Designing a nanobody against a universal stress protein

The target is a universal stress protein from a Chloroflexota bacterium: MVMYRKILVPLDGSETSEAVLPHAAALAKCTGARITLLRVITQPMYEAVFGDMTLHRTSAAPDTMNSRSHAEGYLQRVVFDYFENNDDAVAYDVCAGPVAETIMEYAASIEADLIAMSTHGRSGLARMMIGSVADEIVRRSNLPVLLVRPEE

The starting nanobody, numbered sequentially along its chain, is: QVQLVESGGGLVQAGGSLRLSCAASGRTDSTNVMGWFRQAPGKEREFVAAIWLSAGEQYYADSVKGRFTISRDNAKNTVYLQMNSLKPEDTAVYYCAASESRIVSKRASKWDYWGQGTQVTVSS

Predicted starting complex, target first:
Amino acid sequence: MVMYRKILVPLDGSETSEAVLPHAAALAKCTGARITLLRVITQPMYEAVFGDMTLHRTSAAPDTMNSRSHAEGYLQRVVFDYFENNDDAVAYDVCAGPVAETIMEYAASIEADLIAMSTHGRSGLARMMIGSVADEIVRRSNLPVLLVRPEE
Amino acid sequence: QVQLVESGGGLVQAGGSLRLSCAASGRTDSTNVMGWFRQAPGKEREFVAAIWLSAGEQYYADSVKGRFTISRDNAKNTVYLQMNSLKPEDTAVYYCAASESRIVSKRASKWDYWGQGTQVTVSS
């Protein structure tokens, strides 16, 4: 019998990406699985520091810090709205990097046994299409993937 | 290690306003969220509002949305609950609460620190 215990749920802040949330909440409640919500933010390029040639020494830009704080607030809102009766089972994290690669690396790092996500994210496509992140995850991940198509 | 002291409760006519304050003291540097619960006689403690201290994100129970506003004064470790358009069903003991959790929970059992409560009575 297959029993999922650690479900990774990537989100990008859009309503279309949130289509998975009622399904993930139901799975966690029914099976006792733990949920990790993940927001991947894209790291802006470092600004060059005048008179200093290393971009690696630049402190986190204010925009990057605001983006992480906003992402954490967003994930808090998701837990509050979708997991109110089961928030013991829910964690969240924010990572920076290429979206699909970061999702797959994060899934491995937490030993997730399922990735649950929407077929569509922020860019939104026709409902008969699959988003590029979801397509890449399905093609490249060794994990089961649950895909949820957004409603109208 | 965190002490919470509420103030501002009292008797108010329906349709009126009241502002509650909660001053936090002690070891507050690991506290992530502060908020308010209320308990009417014979009922369980219910969530009212919360504020995520670092980003200022506000959370409300459906029953108080649009009427109550939570805010904070970072300089004084004080959280406020502005209660407008009060109704008799808002009558309760209001408790300030704080948590070290990264989760804003509607469940009272998930909150680490509590005040002693302040009575709010809304007369018709």

All structures and binding effects described here are computed predictions, not experimental measurements.

What does Arg107Ala do in the binder's CDR3 loop?

Prediction: The modelled interface deteriorates. Arg107 forms salt bridges with target Asp87 and Asp88, whereas the short, neutral alanine keeps no steady contact. New packing elsewhere, against target Gly73 and Gln76, apparently cannot make up for the missing charge pairs.

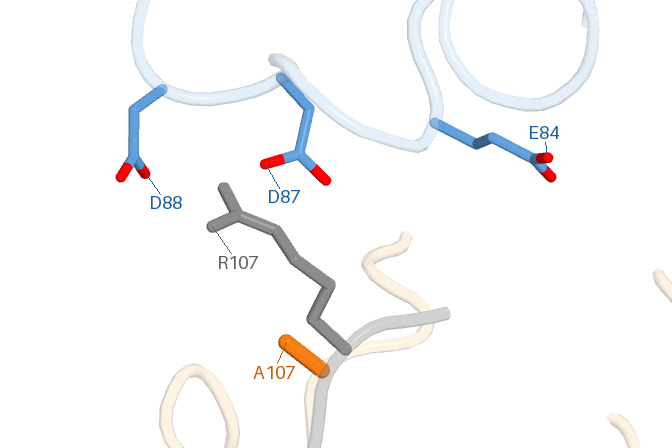
Arg107Ala, with the old side chain in gray, the new one in orange, and target Glu84, Asp87 and Asp88 in blue. In every panel, a dashed line is a polar contact in that particular model; only those that persist from model to model count as bonds in the text.

How does Ala55Leu/Val104Ile, spanning CDR2 and CDR3, fare?

Prediction: It ranks lower than the starting design, which remains the incumbent. Leu55 rests against target Ser69, which alanine only grazes. Ile104 packs against target Gln76 and Phe80 but loses valine's backbone hydrogen bond to Gln76, and binder Glu57 loses its salt bridge to target Arg77. The added bulk may shift the loops, though neither substitution is tested alone.

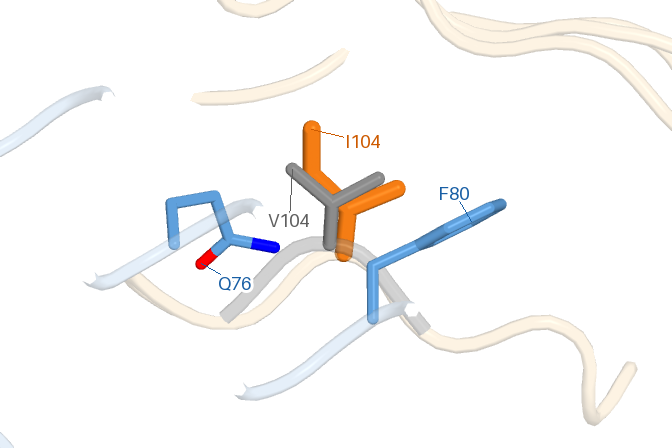
Val104Ile beside target Gln76 and Phe80.

What happens with Lys106Asn in CDR3?

Prediction: There is a large predicted loss. Lys106 lies against target Phe80 and Glu84 and forms a salt bridge with the latter. With asparagine, the binder cannot be placed reliably, suggesting that lysine's length, charge or both are needed.

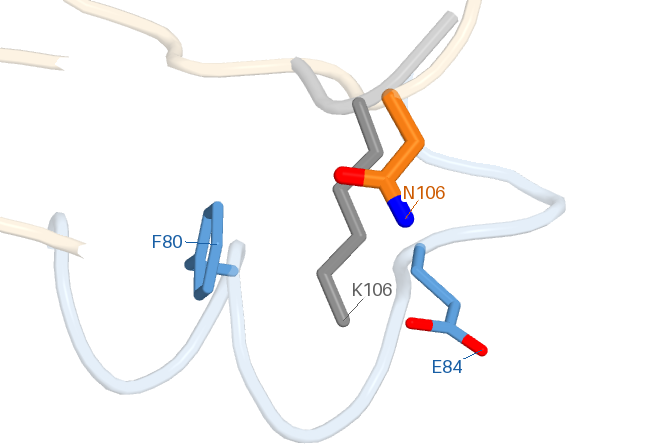
Lys106Asn laid onto the incumbent's pose, with target Phe80 and Glu84.

And Tyr59Ile, in CDR2?

Prediction: This is computed to be strongly unfavorable. Tyr59 spreads across target Gln76, Arg77 and Phe80, while the variant finds no convincing binding position. A branched aliphatic side chain probably cannot cover this helical surface as a flat ring does.

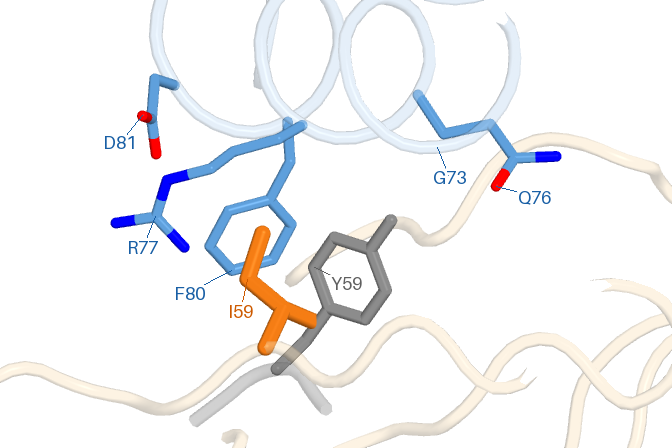
Tyr59Ile near target Gln76, Arg77 and Phe80.

Back in CDR3, what is the effect of Lys106Thr?

Prediction: The variant ranks far lower, and its placement is uncertain. Like asparagine, threonine is short and neutral, so it likely supplies neither lysine's reach along target Phe80 nor a partner charge for Glu84.

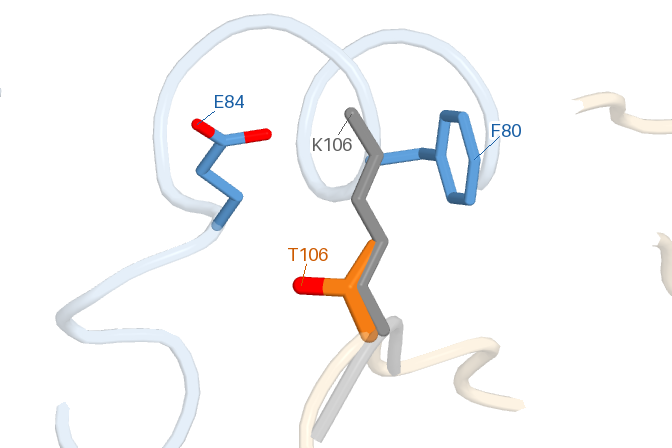
Lys106Thr superimposed on the incumbent's pose, with target Phe80 and Glu84.

How does Arg107Leu compare with the incumbent?

Prediction: It is predicted to be damaging. The salt bridges to target Asp87 and Asp88 disappear, and leucine only brushes Glu84 and Asn85, although binder Val104 gains packing against target Gln76. Together with the alanine result, this suggests that hydrophobic bulk is no replacement for positive charge here.

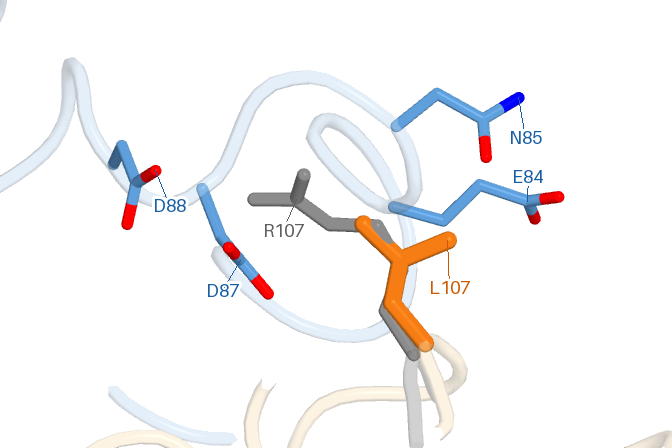
Arg107Leu among target Glu84, Asn85, Asp87 and Asp88.

What follows from Ala55Leu/Tyr59Leu, both in CDR2?

Prediction: The modelled interface deteriorates sharply, leaving no dependable bound arrangement. Ala55 only skims target Ser69, whereas Tyr59 covers Gln76, Arg77 and Phe80. Losing the ring is the likelier cause given Tyr59Ile, but Leu55 may contribute.

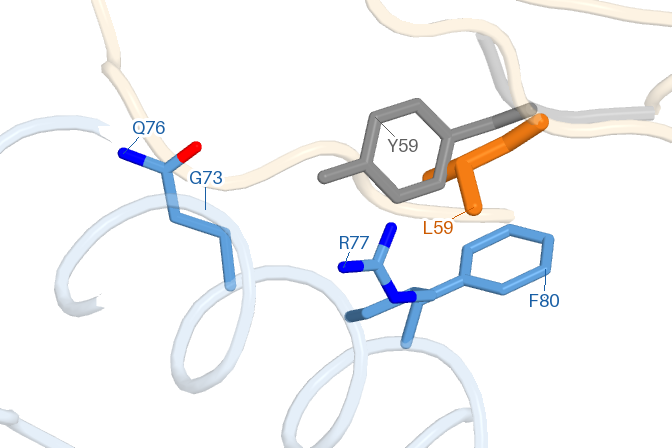
Tyr59Leu with target Gly73, Gln76, Arg77 and Phe80.

What about Ala55Val/Tyr59Phe at the same positions?

Prediction: The pair is predicted to be tolerated, ranking about level, and the incumbent stays. Val55 packs against target Ser69, and Phe59 retains tyrosine's contacts with Gln76, Arg77 and Phe80. The ring seems to matter more than its hydroxyl, although the two substitutions could offset each other.

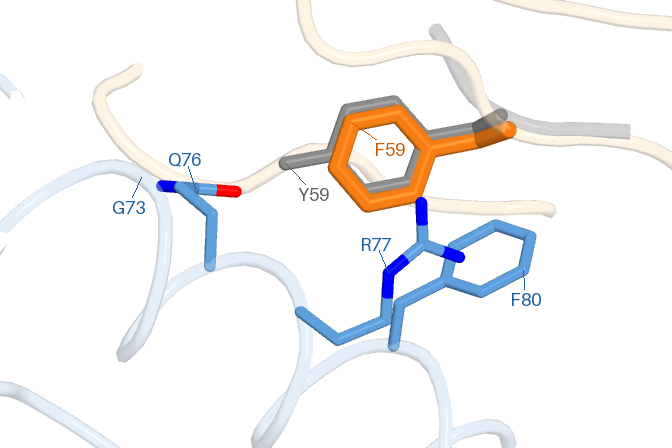
Tyr59Phe alongside target Gly73, Gln76, Arg77 and Phe80.

Where does Glu57Asn, also in CDR2, leave the design?

Prediction: The modelled interface improves, and this variant becomes the incumbent. Glu57's salt bridge to target Arg77 gives way to a glancing contact with Gly73, so the contacts do not explain the gain. One possibility is that the salt bridge does not repay the cost of stripping water from glutamate.

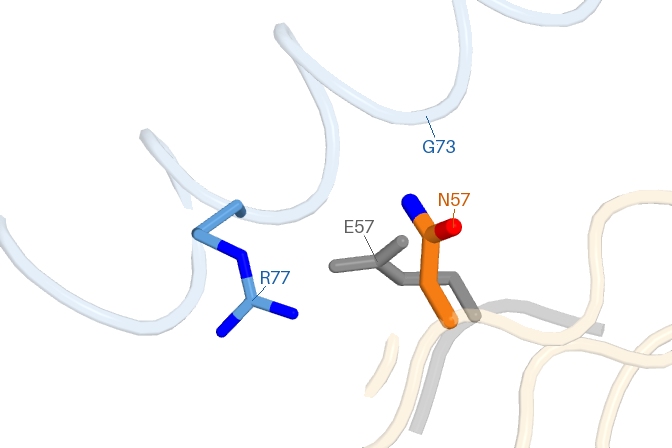
Glu57Asn near target Gly73 and Arg77.

With Asn57 carried forward, what does Ser54Leu/Gln58Thr do in CDR2?

Prediction: It brings a predicted loss. Ser54 has no lasting target contact, and Leu54 only grazes target Ser69 and Glu72. Thr58 preserves glutamine's hydrogen bond to target Arg77, which uses the binder's backbone and so can survive a side chain swap. These contacts offer no clear cause.

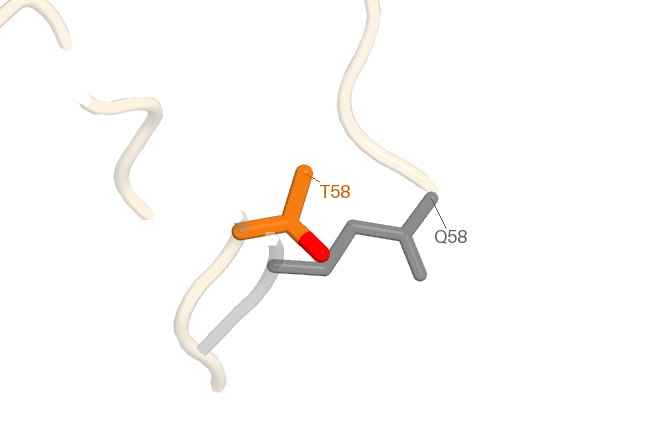
Gln58Thr, with no target residue close enough to be drawn.

How does the design respond to Tyr59Arg/Lys106Ile?

Prediction: The pair is predicted to be severely damaging, and no trustworthy complex emerges. It removes both the ring lying against target Arg77 and Phe80 and the lysine paired with Glu84. Each position has already proved sensitive alone, so either substitution could be responsible.

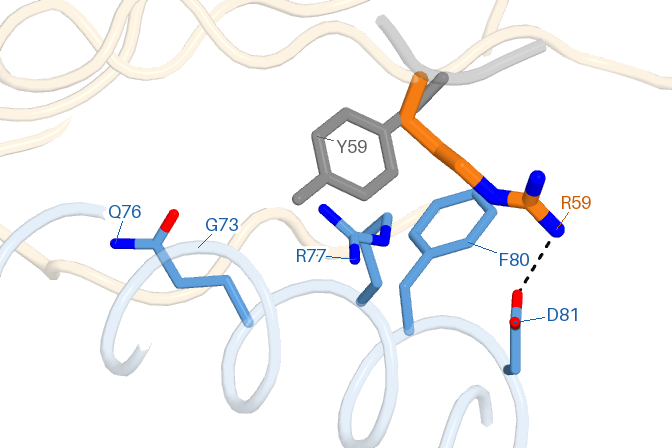
Tyr59Arg near target Gln76, Arg77, Phe80 and Asp81.

What does Ser54Leu do by itself?

Prediction: It is computed to be unfavorable. Neither serine nor leucine engages the target consistently. Elsewhere, binder Arg102 gains a salt bridge to target Glu72 and binder Lys110 gains packing against target Asp88, which leaves the loss unexplained. Perhaps a small polar residue better suits this part of the loop.

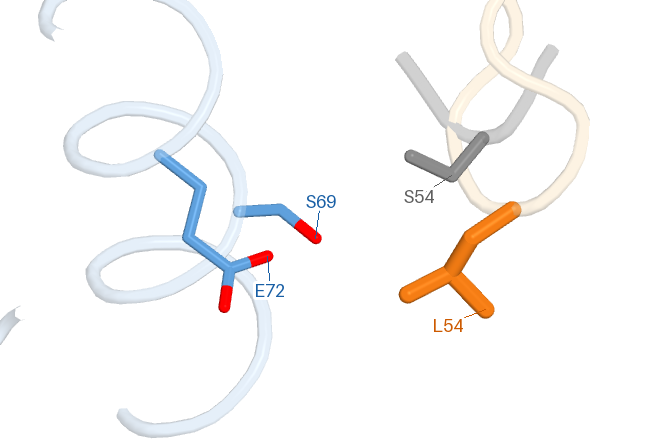
Ser54Leu with target Ser69 and Glu72.

What comes of Val33Ala/Ser105Thr, in CDR1 and CDR3?

Prediction: The result is a large predicted loss. Position 33 makes no steady target contact either way. Thr105 keeps serine's hydrogen bond to target Asp87 and adds packing against Glu84 and Asp87, while binder Asn57 settles against target Gly73. However, binder Gln58 loses its backbone hydrogen bond to target Arg77, and binder Lys106 its packing against target Glu84. Either substitution might be displacing the loops.

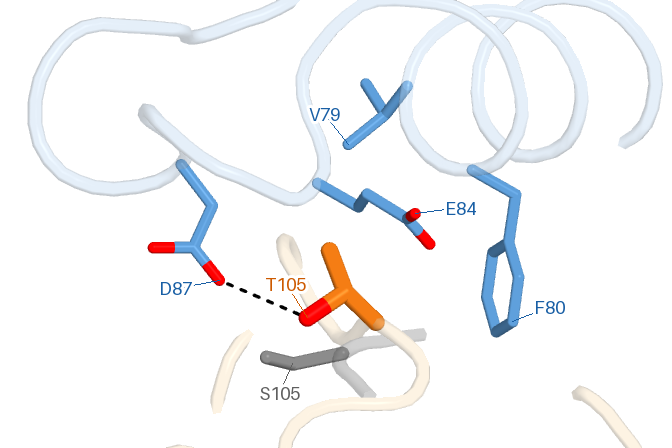
Ser105Thr among target Val79, Phe80, Glu84 and Asp87.

How does Ala55Ser/Gln58Thr fare in CDR2?

Prediction: It ranks higher and becomes the incumbent. Ser55 gives up alanine's faint contact with target Ser69, and Thr58 keeps the backbone hydrogen bond to Arg77. No new contact accounts for the gain, which may reflect the loop's shape or hydration and cannot be assigned to either substitution alone.

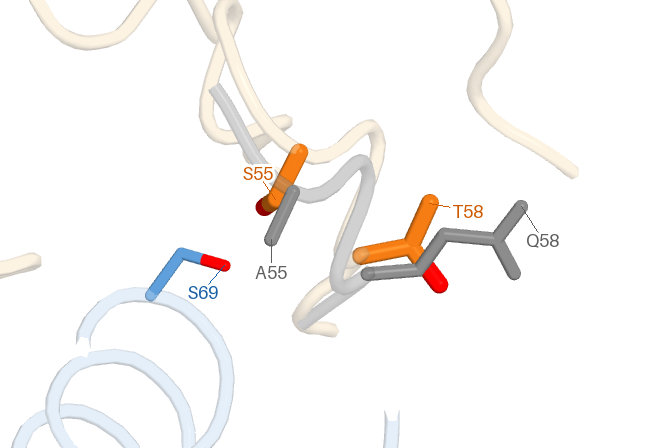
Ala55Ser/Gln58Thr with target Ser69.

On that background, what is the effect of Trp52Phe/Ser54Leu in CDR2?

Prediction: The modelled interface deteriorates. Phe52 meets target Gln76 as tryptophan does, and position 54 still has no steady partner. Since Ser54Leu alone is unfavorable in an earlier trial, the smaller ring cannot be singled out.

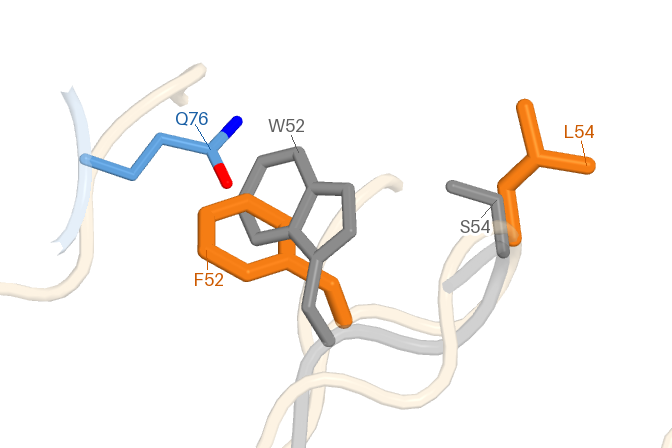
Trp52Phe/Ser54Leu with target Gln76.

What happens with Ser54Leu/Ser105Thr?

Prediction: This pair ranks lower than the incumbent. Thr105 retains the hydrogen bond to target Asp87, and Leu54, like serine, makes no lasting contact. The contacts reveal no cause, but the result fits the other variants containing Leu54.

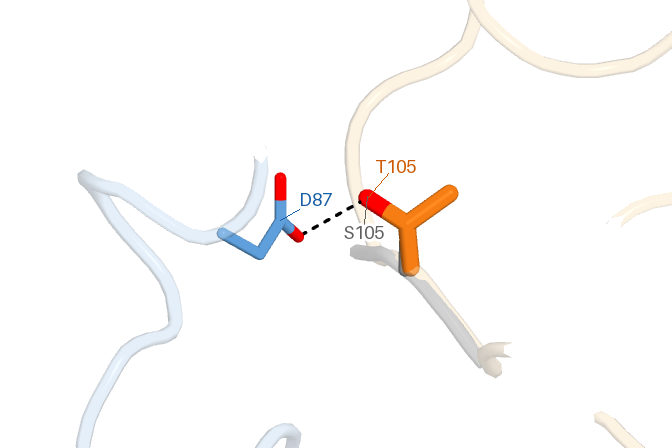
Ser105Thr beside target Asp87.

The best design overall carries Ala55Ser/Glu57Asn/Gln58Thr, ranks far higher than the start and has a confidently predicted interface: QVQLVESGGGLVQAGGSLRLSCAASGRTDSTNVMGWFRQAPGKEREFVAAIWLSSGNTYYADSVKGRFTISRDNAKNTVYLQMNSLKPEDTAVYYCAASESRIVSKRASKWDYWGQGTQVTVSS

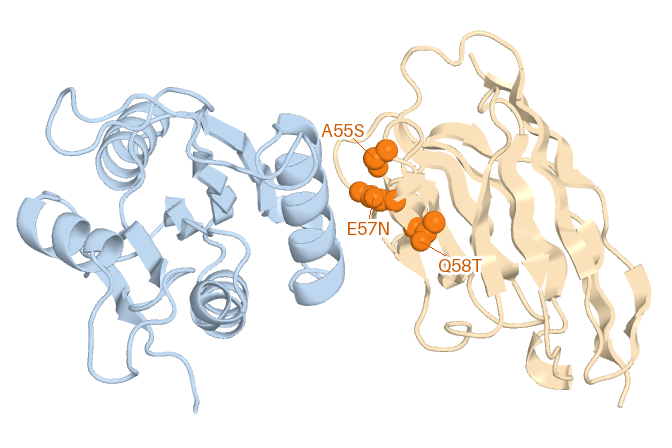
The final complex, with the target in pale blue, the binder in pale orange and side chains that differ from the start as orange spheres.

Against this target, the predictions favor a hydrophobic center bordered by positive charge. Binder Phe47 in the framework, Tyr59, Val104 and Lys106 gather around target Phe80, with an aromatic ring preferred at 59 and a long, positive side chain at 106 to pair with target Glu84. Binder Arg107 and Lys110 supply charge for the acidic patch at target Asp87 and Asp88, where binder Ser105 adds a hydrogen bond. Binder Arg102 and Ile103, both untested, hold target Tyr92, and binder Trp52 lies against target Gln76.

In CDR2, the predictions favor compact, neutral polar residues at 54, 55, 57 and 58, with the backbone hydrogen bond from 58 to target Arg77 intact. They argue against leucine at 54, a nonaromatic residue at 59, and removing the positive charge at 106 or 107.